The target was the Gcv operon activator from Raoultella terrigena.

Target sequence: MKKTEQSAEREGWAESGLANDPPLRAVRAFEAIARLGSITLAAQELAISPSAVSHQLKVLEGYLQIPLTERQGRRLTLSLQGREYYRSIRAGV

Starting nanobody, numbered sequentially rather than by an antibody scheme: QVQLVESGGGLVQAGGSLRLSCAVSGRTSSDNIMGWFRQAPGKEREFVAGINWDDDTKYVADSAKGRFTISRDNAKNSVYLQMDSLKPEDTALYYCAAIRRGTIGYLNEPEYYEYWGQGTQVTVSS

Here is the predicted structure of the unmutated complex.
């Protein structure tokens, strides 16, 4: 029976346990970026590559459907939504 | 506005040590990343070491790992680069730099640093 694939197709089509909770690895990457101010330092702390950190940030933005960062001139900063989300995950932890 | 003034450069023989200082003024908040870069004549600025001022997390470039140490002193509002086991290839103009609070980037990318000092010369003779 079933159709576990059709259940997945409702949303989050690559979802396998991601449907209702933010991806933990992505939340950890974002928290480290926001706290440390540096993708390099976050990658060092998490023992993964800087490109993997950036990927996890994009995964989280896709999950939340909000921008967590924005460009300010040539610089990247937390967006307003990114700062609010950061506060919420710090309070929950 | 942040202002940075380096000091402590000079002439030293290979194997010797120097301690560079970066006096920081105008910093209004925690979250700043501070870094040391160096530039030899005809070369691009090269990242040496960086520190997150607020939580003391540090990163040292491979070329300096084991020889250079970055640190901070809140009471003196200063960042330091202790350079040991100096080699002639460490000869360069050394700059301290700061990322504006809230900016996210890579420590080794000069474009993410908004504030720069004037530099202090380090010359290592063989």
């Amino acid at each position: 029976m079933k159709k576990t694939e059709q259940s997945a197709e409702r949303e989050g089509w690559a979802e396998s346990g991601l449907a209702n909770d933010p991806p933990l690895r992505a939340v950890r990457a974002f928290e480290a970026i926001a706290r440390l101010g540096s993708i390099t330092l976050a990658a060092q702390e998490l023992a993964i590559s800087p490109s993997a950190v950036s990927h996890q940030l994009k995964v989280l933005e896709g999950y939340l459907q909000i921008p967590l960062t924005e460009r300010q001139g040539r610089r990247l900063t937390l967006s307003l939504q990114g700062r609010e989300y950061y506060r919420s995950i710090r309070a929950g932890v | 506005q942040v202002q940075l003034v380096e000091s402590g450069g000079g002439l030293v023989q290979a194997g010797g040590s120097l301690r560079l200082s970066c006096a920081v003024s105008g910093r209004t908040s925690s979250d700043n990343i501070m870094g040391w870069f160096r530039q030899a004549p005809g070369k691009e600025r090269e990242f040496v070491a960086g520190i997150n001022w607020d939580d003391d997390t540090k990163y040292v470039a491979d070329s300096a790992k084991g020889r250079f140490t970055i640190s901070r002193d809140n009471a003196k509002n200063s960042v330091y680069l202790q350079m040991d086991s100096l080699k002639p290839e460490d000869t360069a103009l050394y700059y301290c730099a700061a990322i504006r609070r809230g900016t996210i980037g890579y420590l080794n990318e000069p474009e993410y640093y908004e504030y720069w000092g004037q530099g202090t010369q380090v010359t290592v003779s063989s």

All structures and changes in binding were predicted by computation, and none was measured experimentally.

## Design 1: positions 59 and 102

The binder was changed from Y to L at position 59 in CDR2 and G to T at 102 in CDR3. Y59 had rested against target T40 and Q44, while G102 grazed target L76, T77 and L78. Predicted binding was much weaker. No reliable complex emerged, so either swap could have been responsible.

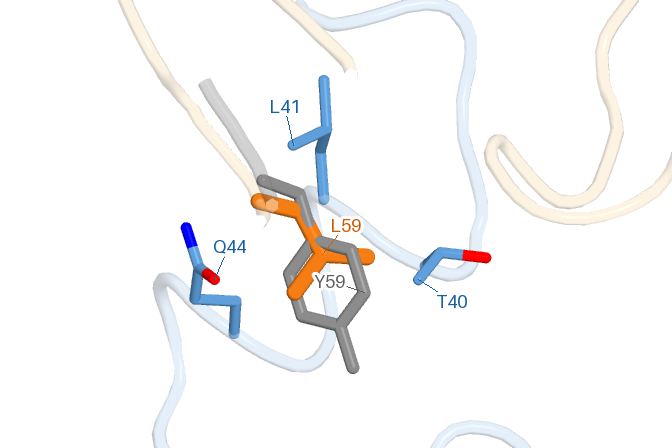
Y to L at position 59 beside target T40, L41 and Q44, with the old side chain gray, the new one orange and target residues blue. These views use one predicted model apiece and draw its polar contacts as dashes; the discussion ignores those that don't recur across predictions.

## Design 2: positions 52 and 103

The swaps were N to D at position 52, which hydrogen-bonded to the backbone of target L36, and T to V at 103, which lay against target R75. The design underperformed badly in silico. Its placement was uncertain, but aspartate lacks the amide donor that probably made the backbone bond.

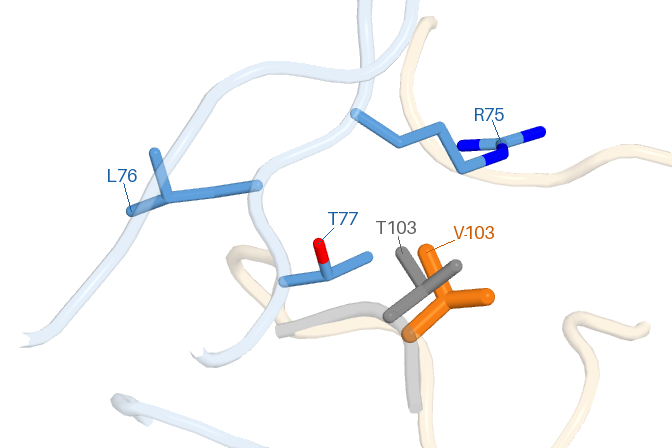
T to V at position 103, with target R75, L76 and T77.

## Design 3: positions 108, 112 and 114

CDR3 received N to F at position 108, Y to L at 112 and E to P at 114. N108 had brushed target T40, Y112 made a backbone hydrogen bond to target R75, and E114 lightly touched that arginine. Predicted affinity was far lower, with no dependable structure to show why.

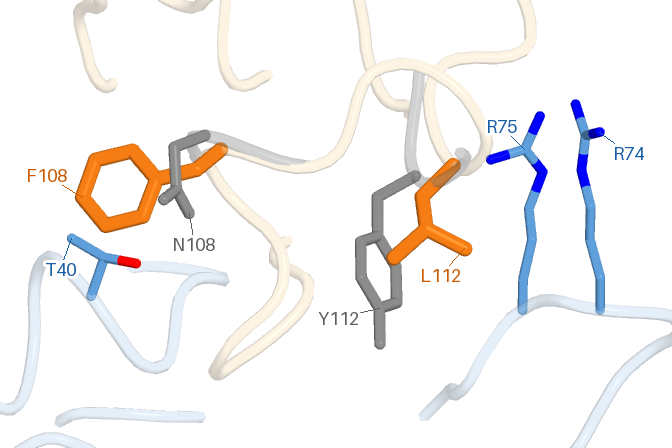
Y to L at position 112 and N to F at 108, overlaid on the parent pose with target T40, R74 and R75.

## Design 4: positions 107 and 113

L to Y at position 107 accompanied Y to E at 113. L107 had nestled against target T40 and L41, its backbone bonding to T40; Y113 only skimmed target R75. Modelled binding was much weaker. The binder's placement was unresolved, though tyrosine may have been too bulky at 107.

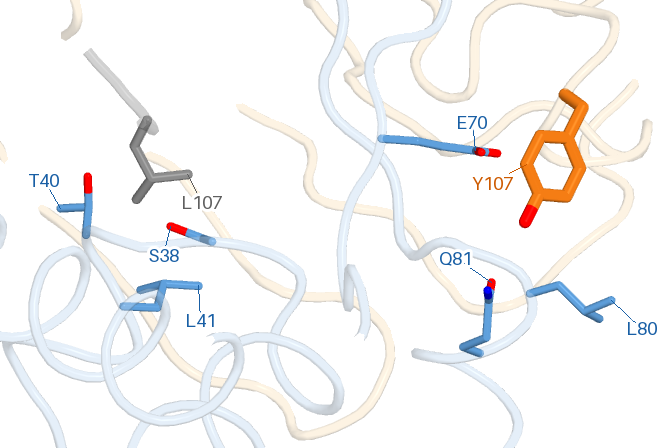
L to Y at position 107, overlaid on the parent pose near target S38, T40 and L41.

## Design 5: positions 57, 59 and 113

This design combined T to S at position 57, Y to F at 59 and Y to A at 113. The original residues met target L36, target T40 and Q44, and, faintly, target R75, respectively. It greatly underperformed the parent sequence in silico and gave no credible complex. Each swap removed atoms, perhaps thinning the interface.

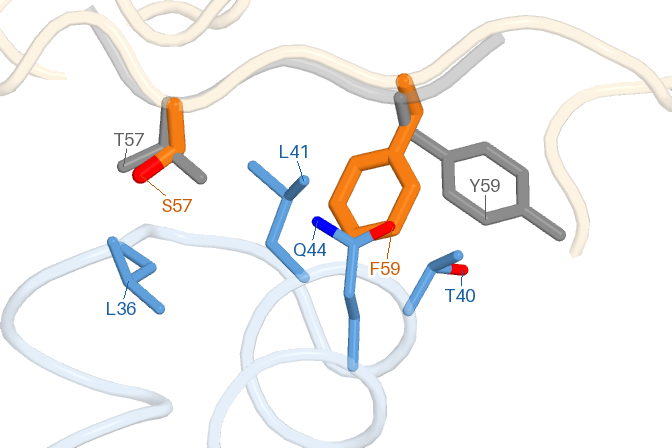
Y to F at position 59 and T to S at 57, overlaid on the parent pose with target L36, T40, L41 and Q44.

## Design 6: positions 104 and 106

Here the swaps were I to F at position 104 and Y to I at 106. I104 had sat among target I33, I39, L76, T77 and L78, pairing backbones with L76. Y106 had touched target I39 and P50 and hydrogen-bonded to S54. Predicted affinity was much lower. No trustworthy pose remained, possibly because the largely hydrophobic pocket around 104 could not accept a ring.

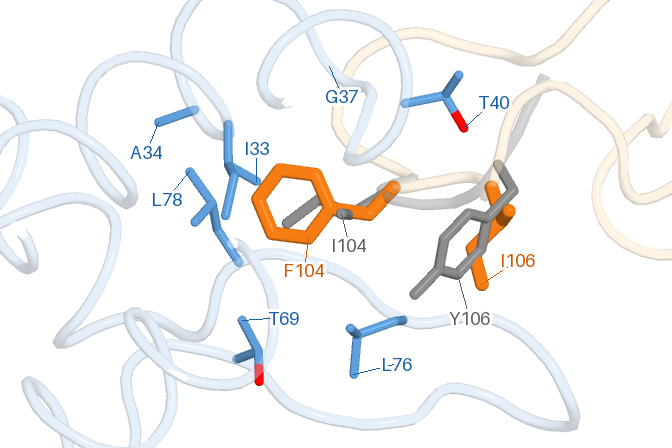
I to F at position 104 and Y to I at 106, near target I33, T69, L76 and L78.

## Design 7: positions 58, 103 and 107

K to T at position 58 was joined by T to R at 103 and L to I at 107. The K58 backbone had bonded to target Q44, T103 lay on target R75, and L107 contacted target T40 and L41. Predicted binding was far stronger, and this became the parent sequence.

T58 kept the Q44 bond, and R103 lay against R75 despite their like charges. I107 retained its packing while its backbone bonded to target S38 in place of T40, and binder G105 gained a backbone bond with target G37. CDR3 may have seated more closely against this target loop, although no swap could be credited alone.

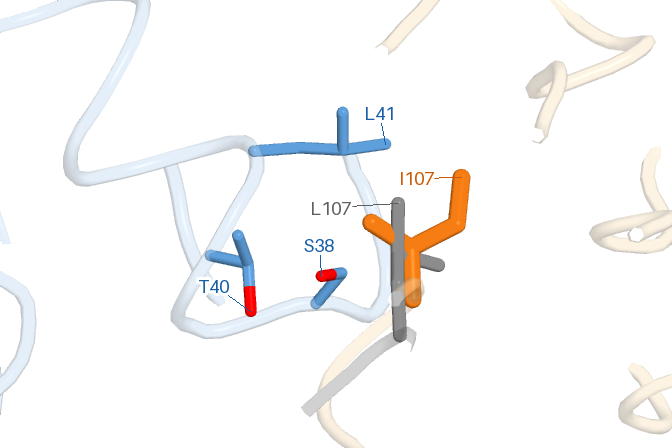
L to I at position 107, with target S38, T40 and L41.

## Design 8: positions 55, 102 and 109

The new parent sequence received D to T at position 55, G to L at 102 and E to D at 109. D55 had formed a salt bridge with target R35, G102 skirted target L76 to L78, and E109 had no persistent contact. In silico, the design underperformed by a wide margin. T55 traded the salt bridge for packing on target L36, L102 made only glancing contact, and D109 remained unengaged. Either the lost charge pair or the loss of glycine's flexibility could have mattered.

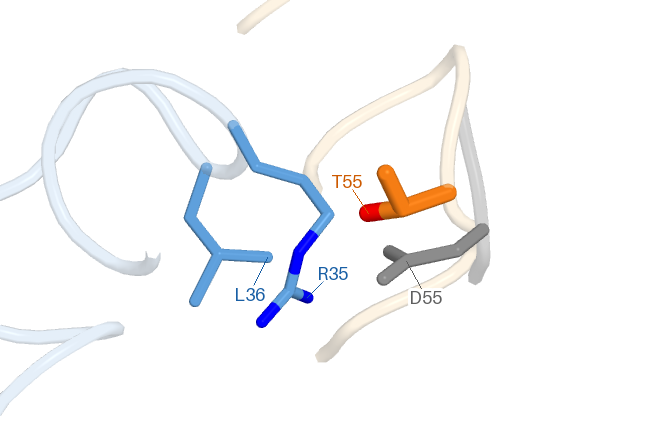
D to T at position 55, with target R35 and L36.

## Design 9: positions 102 and 108

G to L at position 102, at the edge of the target's L76 to L78 strand, was paired with N to D at 108, which now touched and hydrogen-bonded to target T40. Predicted affinity was again far lower, and no convincing complex formed. Every design replacing G102 had fared poorly, suggesting that the loop needed glycine there.

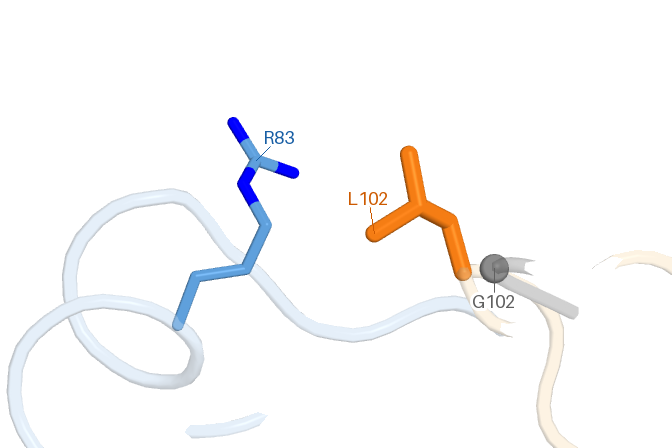
G to L at position 102, with target R83.

## Design 10: positions 55 and 105

D to T at position 55, the partner of target R35, came with G to S at 105, whose backbone bonded to target G37 and I39. The design outperformed the parent sequence in silico and replaced it.

T55 again settled on target L36. S105 preserved both backbone bonds and added another to the G37 backbone, plausibly securing the loop with its small hydroxyl. Binder Y106 also regained its bond to target S54. The salt bridge thus appeared dispensable, shifting suspicion in design 8 toward L102.

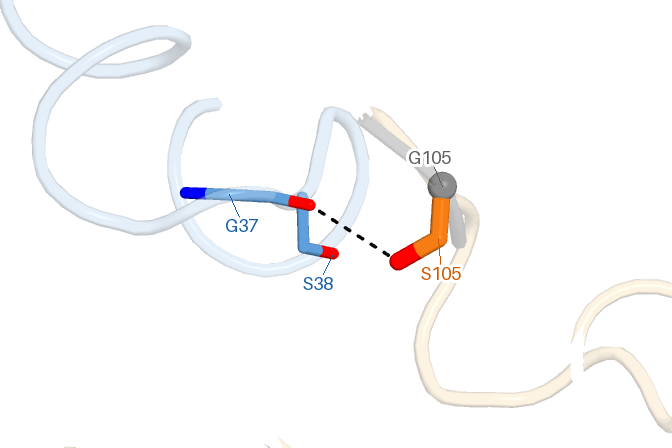
G to S at position 105, with target G37 and S38.

## Design 11: positions 57 and 58

The swaps were T to S at position 57, which lay on target L36 and L41, and T to I at 58, whose backbone bonded to target Q44. Much weaker binding was predicted. The binder shifted: S57 lost steady contact and I58 merely grazed Q44. Binder I33 left target G37, and I107 lost a backbone bond the parent sequence made to target T40. The methyl group of T57 may have helped hold CDR2 against the two leucines.

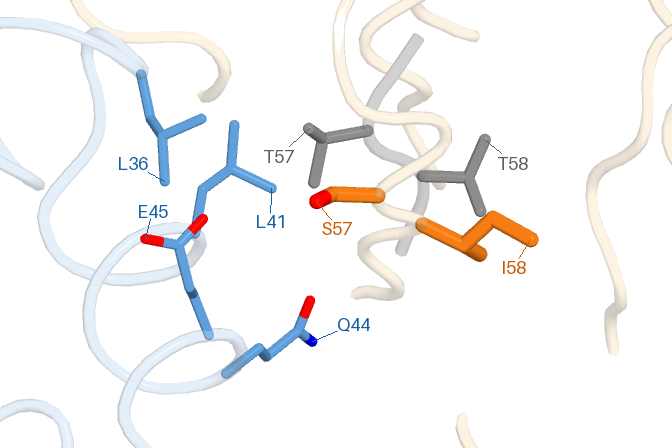
T to S at position 57 and T to I at 58, with target L36, L41, Q44 and E45.

## Design 12: positions 33, 52 and 104

The binder took I to M at position 33 in CDR1, N to I at 52 and I to L at 104. These residues had, respectively, touched target G37, bonded to the target L36 backbone and filled the hydrophobic pocket. Predicted affinity was far lower. Without a reliable pose, the loss of the N52 amide and the altered branching at 104 were only candidate explanations.

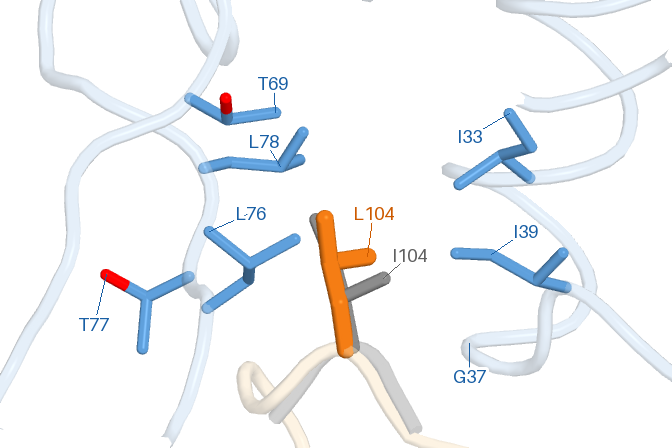
I to L at position 104, among target I33, I39, T69, L76, T77 and L78.

## Design 13: positions 33 and 59

I to Y at binder position 33, against target G37, was combined with Y to R at 59, against target T40, L41 and Q44. The design underperformed severely in silico and could not be placed with confidence. A flexible, charged arginine may have been a poor substitute for the flat ring.

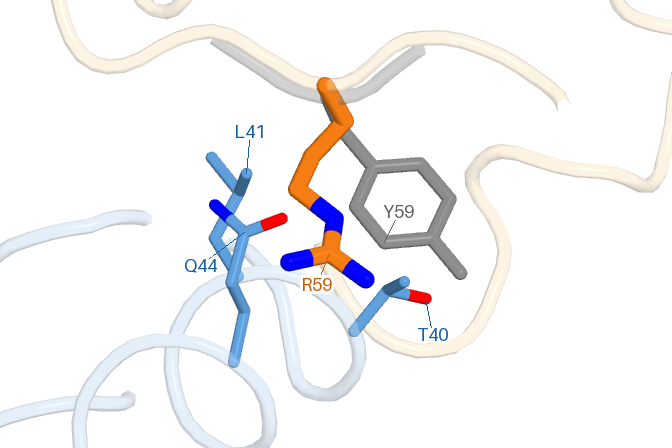
Y to R at position 59, overlaid on the parent pose with target T40, L41 and Q44.

## Design 14: positions 52, 59 and 105

N to V at position 52, Y to L at 59 and S to T at 105 altered the contacts with the target's L36 backbone, its T40, L41 and Q44 patch, and its G37 and I39 backbone, respectively. Predicted binding was weaker. T105 kept serine's bonds, but V52 and L59 scarcely reached the target, T55 left L36, and I107 lost its T40 bond. A loosened CDR2 seemed the likeliest cause.

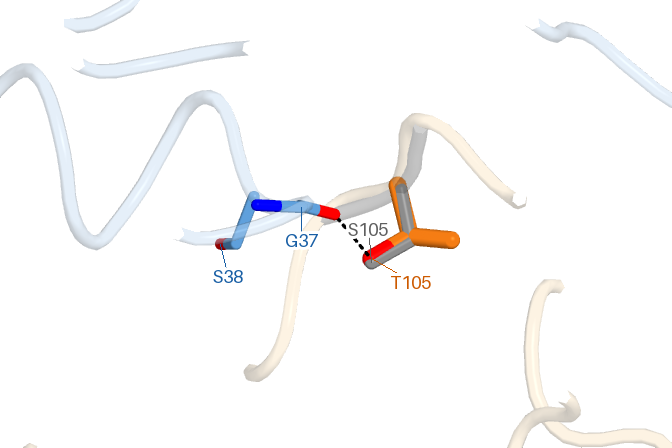
S to T at position 105, with target G37 and S38.

## Design 15: positions 53 and 108

The swaps were W to L at position 53, which had no lasting target contact, and N to D at 108, which touched and hydrogen-bonded to target T40. Predicted affinity was higher, and both were carried forward. L53 remained unengaged, D108 kept asparagine's contacts, and binder I33 lost its contact with target G37. These contacts did not explain the gain, but the result further implicated L102 in design 9.

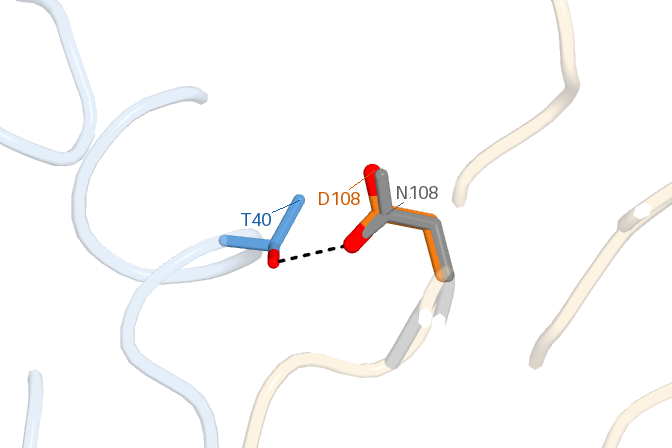
N to D at position 108, with target T40.

## Design 16: positions 104 and 106

I to W at position 104, in the pocket that now included target T69, accompanied Y to L at 106, which rested on target I39. The design greatly underperformed in silico. No pose was dependable, but with F, L and W all appearing in weaker designs, the pocket seemed to favor isoleucine's shape.

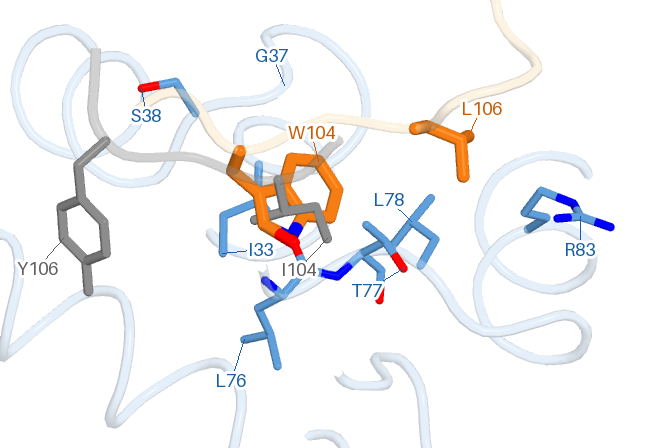
I to W at position 104 and Y to L at 106, near target I33, L76, T77 and L78.

## Design 17: positions 52 and 106

N to P at position 52, the partner of the target L36 backbone, was paired with Y to M at 106, beside target I39. Predicted binding was far weaker, with no settled complex. Proline could not donate a hydrogen bond, and methionine lacked the ring; either loss may have contributed.

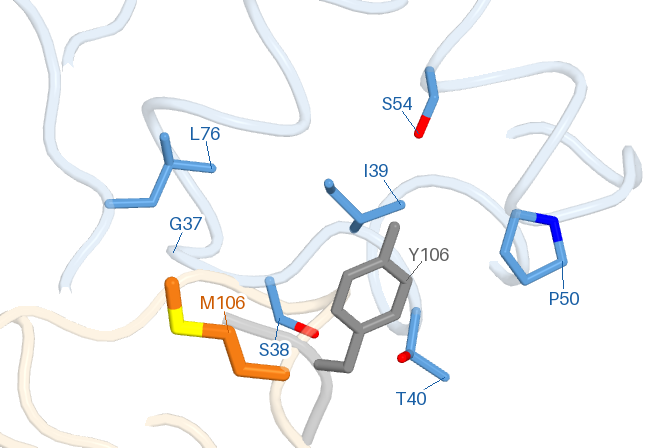
Y to M at position 106, overlaid on the parent pose near target I39, P50 and S54.

## What the predictions favored

Design 15 was best overall, with a confidently modelled interface and much higher predicted affinity than the start. It carried L53, T55, T58, R103, S105, I107 and D108.

Final sequence: QVQLVESGGGLVQAGGSLRLSCAVSGRTSSDNIMGWFRQAPGKEREFVAGINLDTDTTYVADSAKGRFTISRDNAKNSVYLQMDSLKPEDTALYYCAAIRRGRISYIDEPEYYEYWGQGTQVTVSS

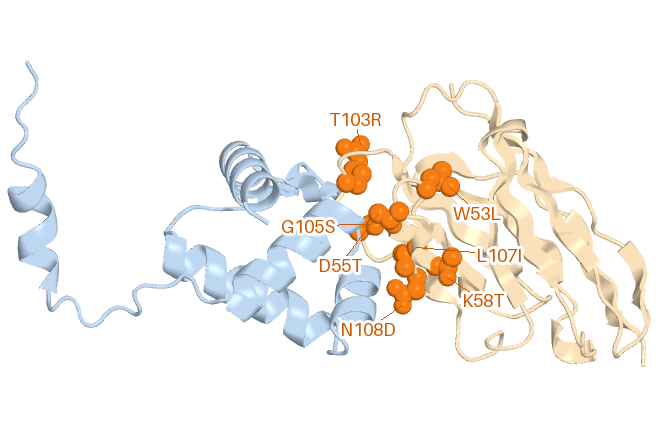
The final complex, with the target pale blue, the binder pale orange and side chains differing from the start as orange spheres.

Because swaps always came in groups, preferences at single positions remained inferences. In CDR3, the predictions favored isoleucine at 104 in the pocket of target I33, I39, T69 and L76 to L78, and a small hydroxyl at 105 against the target G37 backbone. They also favored tyrosine at 106 on target I39, a branched aliphatic residue at 107 on target T40 and L41, and a hydrogen-bonding residue at 108 for T40. Target R75 accommodated R103 while forming a salt bridge with binder E114.

In CDR2, they favored an amide at 52 for the target L36 backbone, threonines at 55 and 57 on L36, a backbone bond from 58 to target Q44, and tyrosine at 59 across target T40, L41 and Q44. A salt bridge to target R35 appeared unnecessary. The swaps to avoid, on these predictions, were those that replaced G102, reshaped I104, removed the N52 amide, trimmed T57 or gave up either tyrosine at 59 or 106.